# Side-chain chemistry of a minibinder against a putative carboxymethylenebutenolidase

The site on this putative carboxymethylenebutenolidase from Pseudomonadota poses a mixed chemical problem. Tryptophans and methionines lie among arginines, lysines and polar loops, so a binder must cover nonpolar surface while leaving charged groups with partners or access to water. The starting minibinder meets it with two helices and a C-terminal loop. Every structure and binding outcome described here is predicted by computation, not measured.

Target sequence: MCDLFGCGDTPSNKPLPPVTDDQRRNFIKGLAALPLATVLAYPELARASAHSATKPISIKTPSGGEATGVIAMPDVTPAPAVLLIHEWWGLNNQIKTVAAEFAKLGYIAIAVDMYGGNVATDREGAMKYMKSVDSTKGTEQLVTLVDWLRNHKQCTGKVGTIGWCFGGGWSLNTSLATPVDATVIYYGRVTKTAAQLASLQSPVLGHFGTQDKSINAAMVGGFEKAMAEAGKTDLTVHWYDANHAFANPTGSRYDEEDAATAWERTLAFYAQHLR

Starting binder: MSLYKRIRDDADTLFWSLANAWLDAKAAANKDPEVIDALSKGMDVALATWYKARDLYREERARNGLPPDDDDRDNDY

The predicted pose of the binder on its target:
Amino acid sequence: MCDLFGCGDTPSNKPLPPVTDDQRRNFIKGLAALPLATVLAYPELARASAHSATKPISIKTPSGGEATGVIAMPDVTPAPAVLLIHEWWGLNNQIKTVAAEFAKLGYIAIAVDMYGGNVATDREGAMKYMKSVDSTKGTEQLVTLVDWLRNHKQCTGKVGTIGWCFGGGWSLNTSLATPVDATVIYYGRVTKTAAQLASLQSPVLGHFGTQDKSINAAMVGGFEKAMAEAGKTDLTVHWYDANHAFANPTGSRYDEEDAATAWERTLAFYAQHLR
Amino acid sequence: MSLYKRIRDDADTLFWSLANAWLDAKAAANKDPEVIDALSKGMDVALATWYKARDLYREERARNGLPPDDDDRDNDY
């Protein structure tokens, strides 16, 4: 697909109009002024935002592998940091654009790539990549990125996690494996025992849909009970009259009002715990 | 309600139920490879069922002059 910056992974037969360097710069400035949901709803805008605002990153893990993804830097440092974990689709332009938005809001943002550079374009690919994630190696990658962020000279030392669906579960897993300052979960798996939650040191904010048949009230209620049994009292759960993946504007289950409310609550939560 | 729509939607629910069970089995202190494998194969079958039912529902809607259903897009998640 072709956009203002060139062709993407899918072919486009529409030539880009010739533009001046000033027109190109003005377009990029205009992207920064658009609401996040608007940029995310149009693949060409999301690709332009990801390209202009993020850079590849690769950090060696203690076992000799790599933790990879993209990084977006805020204008002003030192700044708190956020680690973003993608949906079962992989690290696509939608998640990279969310990382860019956090940078505009004053956070150092890394969006991890748990799929080795692969992005699924159908459910068969998504299932295959999701099954391919080794729990031990995945945990090491996420811990490596949190540690790198916390110790970065431009970081205040405050680090939060956030994830959606597949990444929602990994947001919690990361926070159990290494100390973080805030944990945000969008419709992710939260099946944990009190013993597994003993290591948690951060407040937790969860966003869940009442229509979600997989991440349902029984699972989340079990999580609330396990948190209480573990003595972890700083848990906030919000329910929305929405389905799984309601915060993803590219999907058919997008719920604009609930997505906006969840995002506002996420930003307020991070302002409280990371700033 | 269309039989194919129900089968498609039930296959989606079954797929994620099996995926959750699969994740539980992988996180268990004493992993059982046979259980993990059985759940993984169950996910394969549920997804194949979803695709089959989706295609049949698309054909049914087309025969009835209806537009495609938004919930049947492959890359909507």

Each candidate is made from the working design, the best variant so far, and compared with it. Residues numbered up to 77 belong to the binder here, and all higher numbers belong to the target.

## The far end of helix 1

With A27→E, computed binding goes up sharply. The alanine has no steady contact, whereas the glutamate forms salt bridges with target R189 and K192. A longer, acidic side chain probably succeeds by reaching this pair of positive charges. E27 enters the working design.

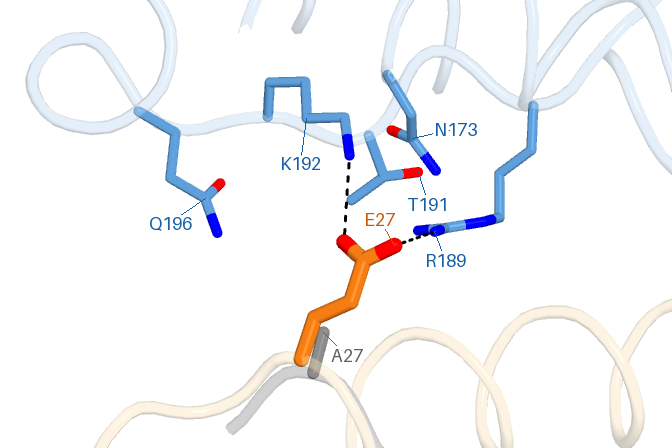
A27→E near target R189 and K192, with the old side chain gray, the new one orange and target residues blue. Only one of the repeated predictions is pictured each time, with dashes for its possible hydrogen bonds; some don't hold up in repeat predictions, and the text doesn't count them.

## The C-terminal loop

D76→S is superior by the score and is also kept. In the working design, D76 has no stable partner. Serine hydrogen-bonds to target R123, and its backbone bonds to target S252, suggesting that a small, neutral residue helps the loop settle against the target.

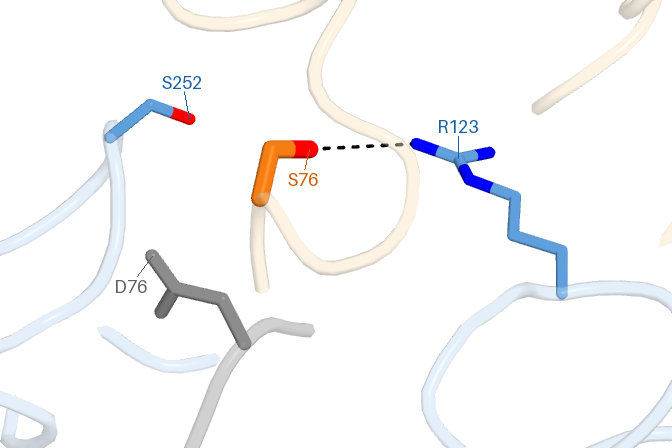
D76→S beside target R123 and S252, with the old binder laid onto the new pose.

D74→L/S76→A sends computed binding steeply down. Position 74 trades packing against target D122 for a glancing contact with R123, and alanine loses the bonds that S76 makes to R123 and S252. Lost polar anchoring is a plausible cause, although the two effects cannot be separated.

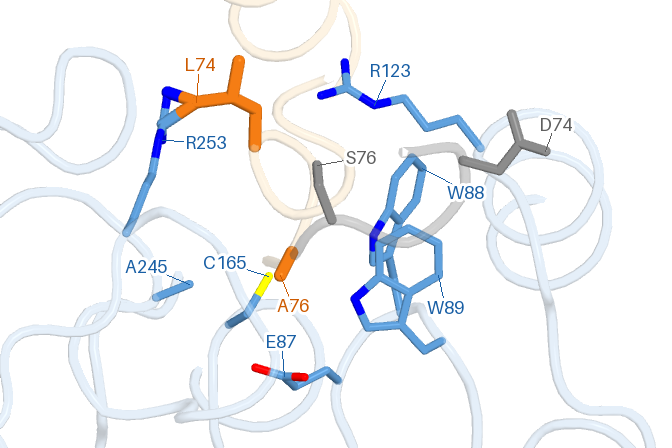
D74→L/S76→A near target E87, W89 and R123, with the old binder laid onto the new pose.

## The middle of helix 1 and its helix 2 neighbor

W22→Q leaves computed binding about level. Tryptophan rests against target K131, while glutamine only grazes it, so the large ring appears dispensable. The working design retains W22.

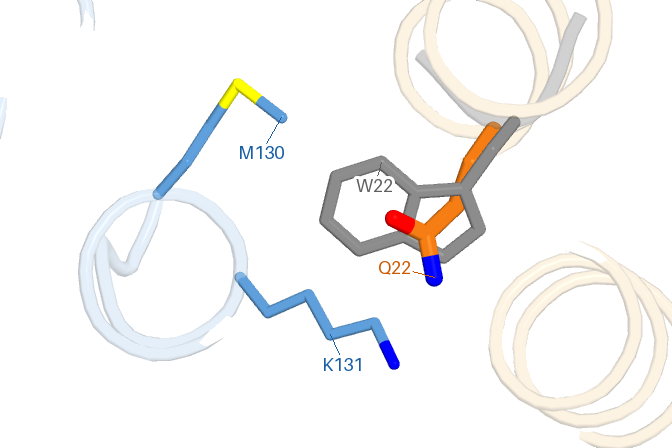
W22→Q beside target M130 and K131.

N20→T makes little difference to the score. Threonine still lies against target R189 but gives up asparagine's contact with M219 and its hydrogen bond to S214. Those two interactions seem to contribute little, and N20 stays.

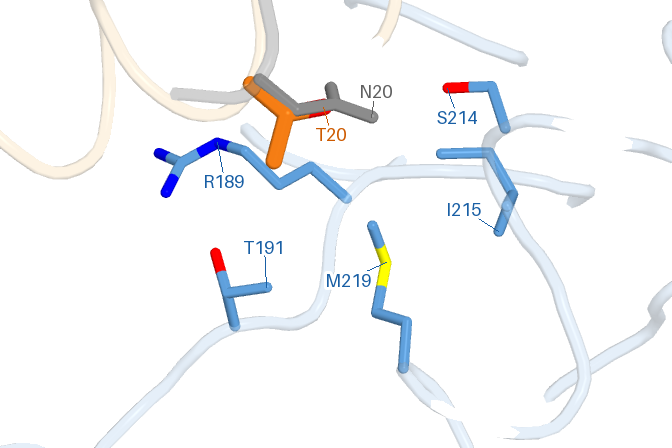
N20→T near target R189, S214 and M219.

The candidate W16→G/M43→I is far inferior by the score. W16 covers target W88 and M130, whereas glycine merely brushes S214. On helix 2, isoleucine preserves methionine's contacts with target M127 and K131. The missing ring, together with glycine's poor support for a helix, is the likelier cause, but neither mutation is tested alone.

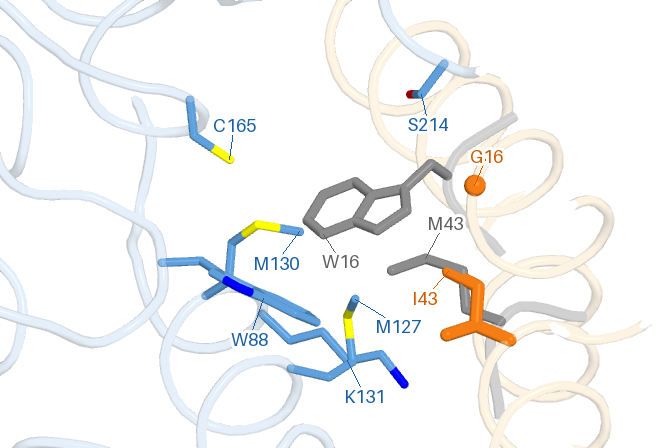
W16→G/M43→I among target W88, M127, M130 and K131.

After A19→E, computed binding is essentially unchanged. Glutamate presses against target M130, which alanine scarcely reaches, but binder W16 loses its own contact with that methionine. The gain and loss may cancel, and the mutation is not kept.

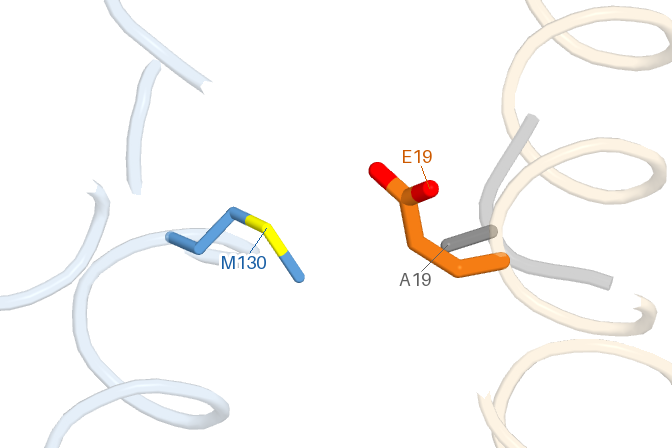
A19→E beside target M130.

Computed binding goes down with N20→H. Like asparagine, histidine touches target R189 and M219 and hydrogen-bonds to S214, so the local contacts do not explain the decline. The bulkier ring may shift the binder, since D71 and S76 each lose a hydrogen bond to target S252.

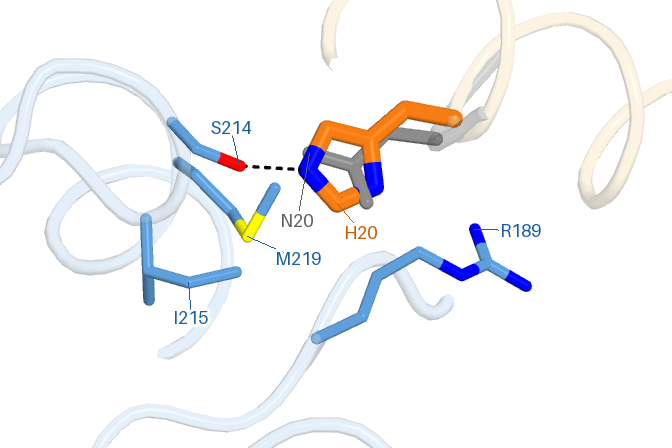
N20→H near target R189, S214 and M219.

W16→F/M43→W is inferior by the score. Phenylalanine keeps target W88 but exchanges M130 for R123, while the new tryptophan adds M130 to the existing contacts with M127 and K131. Binder F15 also loses M127. Redistributing bulk between the helices apparently fits this patch less well, though either mutation could be responsible.

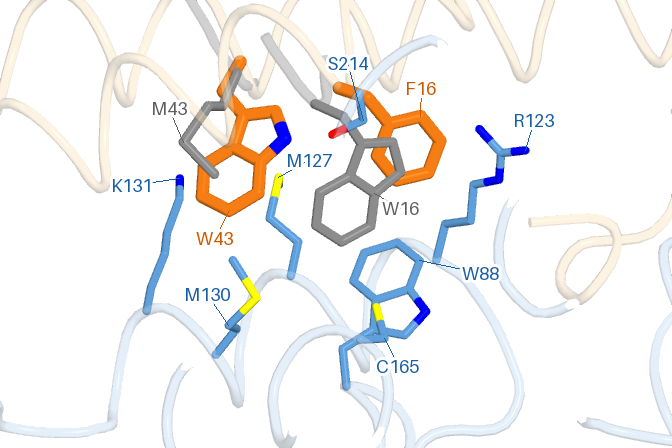
W16→F/M43→W among target W88, R123, M127, M130 and K131.

F15→I scores on a par with the working design and is not adopted. Phenylalanine lies against target W88 and M127, while isoleucine only skims M127. This aromatic contact therefore seems to carry little of the interface.

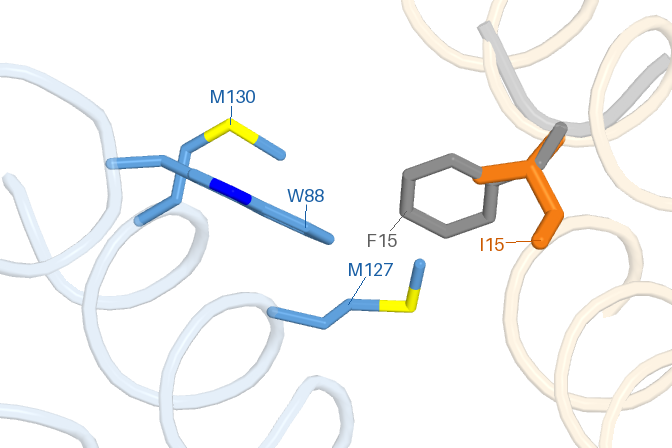
F15→I near target W88, M127 and M130.

## Acidic positions in the loop and helices

With D70→H, computed binding goes down. Both side chains touch target S252, but farther along the binder loop, S76 loses its backbone bonds to S252 and Y77 its packing against R123. The cost may arise indirectly, through a change in how the loop sits.

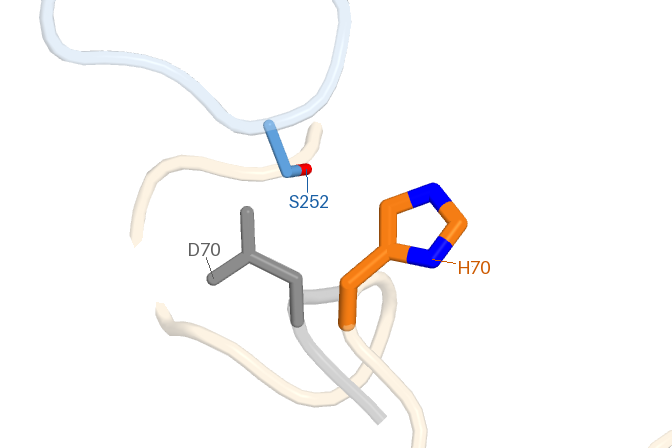
D70→H beside target S252.

D44→N, on helix 2, is far inferior by the score. The salt bridge to target K131 becomes a hydrogen bond from a neutral amide. Because the two side chains are nearly the same size, the result points to the negative charge as the important feature.

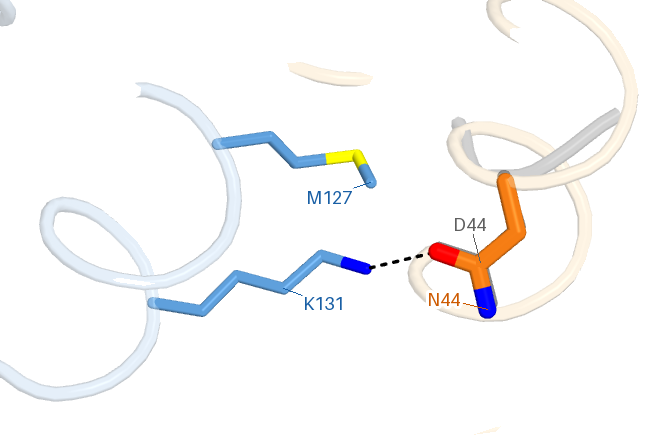
D44→N near target M127 and K131.

For L23→P/D24→G, computed binding goes down heavily. On helix 1, position 23 loses its packing against target R189, and position 24 loses both its salt bridge to R189 and its contact with T191. Binder E27 also loses its bridge to R189. Proline and glycine both tend to destabilize helices, so the damage may involve the backbone as well as the side chains.

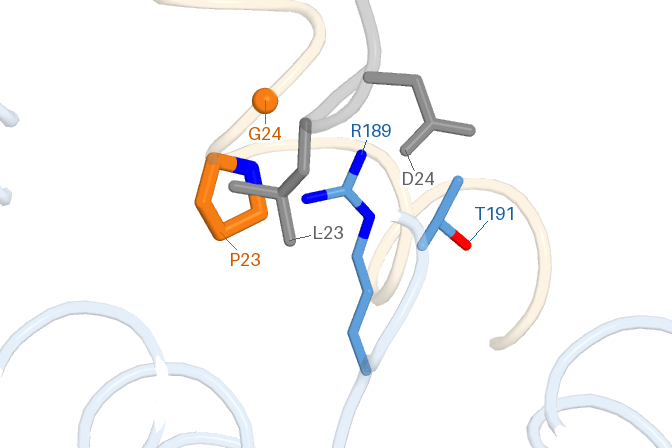
L23→P/D24→G beside target R189 and T191.

## The center of helix 2

L47→K drives computed binding far down. Leucine nestles against target R123, E124 and M127, but the lysine candidate cannot be placed reliably on the target, leaving no new contacts to interpret. A positive charge may be poorly tolerated next to an arginine and a methionine.

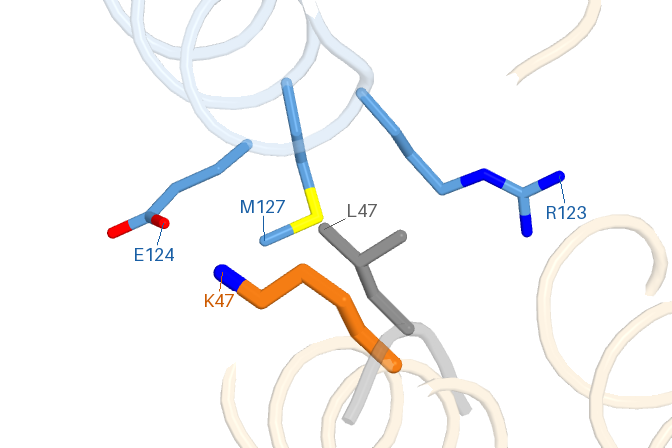
L47→K with target R123, E124 and M127.

L47→F is inferior by a wide margin in the score. The ring touches the same three target residues as leucine, but binder M43 loses target M127, and Y51 loses its hydrogen bonds to the backbone of R123 and E124. Nonpolar character alone appears insufficient, perhaps because a larger side chain displaces its neighbors. The working design still carries only A27→E and D76→S.

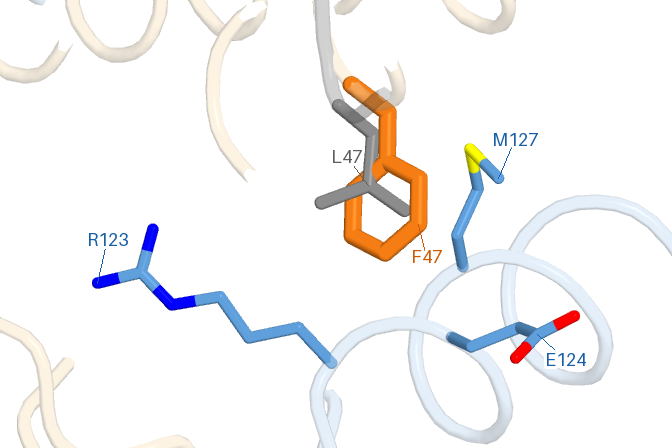
L47→F with target R123, E124 and M127.

## The flanks of helix 1

Computed binding goes up with S17→N/W22→F, and both mutations are carried forward. Serine hardly reaches target S214, whereas asparagine hydrogen-bonds to it as binder N20 gives up its own bond there. Phenylalanine maintains the packing against target K131. Nearby, L23 gains contact with target M130, D24 hydrogen-bonds to T191, and K26 bonds to the backbone of K131. The helix may sit better as a whole, but neither mutation can be credited separately.

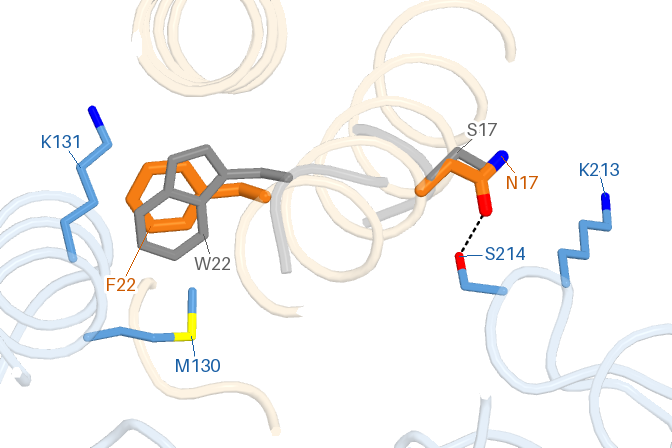
S17→N/W22→F near target M130, K131, K213 and S214.

D24→S has no clear effect on computed binding and is not retained. Aspartate's salt bridge to target R189 and hydrogen bond to T191 give way to a hydrogen bond from serine to R189. The charge may be dispensable because binder E27 also pairs with that arginine. This suggests that charge loss alone does not explain the result for L23→P/D24→G.

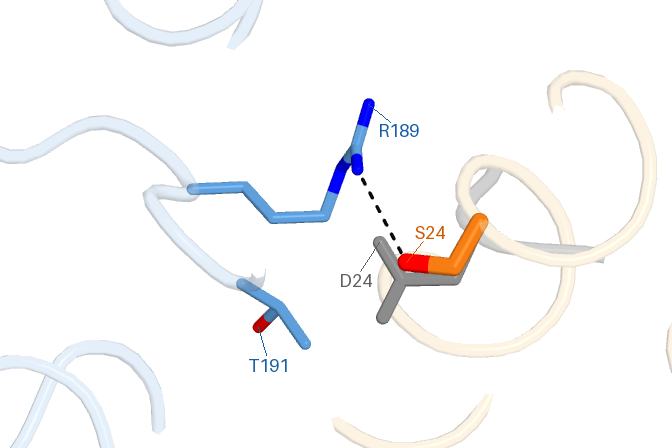
D24→S beside target R189 and T191.

## The whole interface

The best design in the series combines S17→N/W22→F/A27→E/D76→S. It is far superior to the start by the score, and its interface is predicted with confidence.

Final binder: MSLYKRIRDDADTLFWNLANAFLDAKEAANKDPEVIDALSKGMDVALATWYKARDLYREERARNGLPPDDDDRDNSY

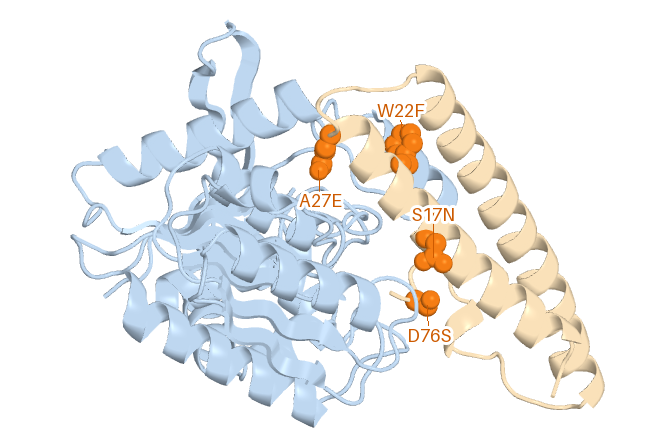
The final complex, with the target pale blue, the binder pale orange and the side chains that differ from the start as orange spheres.

The predictions favor acidic side chains at two particular binder positions: E27 facing target R189 and K192, and D44 facing target K131. Negative charge is not useful everywhere, since serine does about as well as aspartate at position 24 and better at 76, where the loop hydrogen-bonds to target R123 and S252.

For nonpolar packing, they favor leucine at 47 against target R123, E124 and M127. On the less direct evidence of paired mutations, they also favor W16 with M43 over the target's tryptophan and methionines, and N17 with F22 beside target S214 and K131. Positions 15, 19 and 22 tolerate the substitutions tried, and position 20 accepts threonine better than histidine.

The predictions disfavor neutralizing D44, placing lysine or phenylalanine at 47, and putting histidine at 20 or 70. The paired results also argue against glycine or proline in the contact face of helix 1, and against replacing the loop's polar D74 and S76 together with nonpolar residues.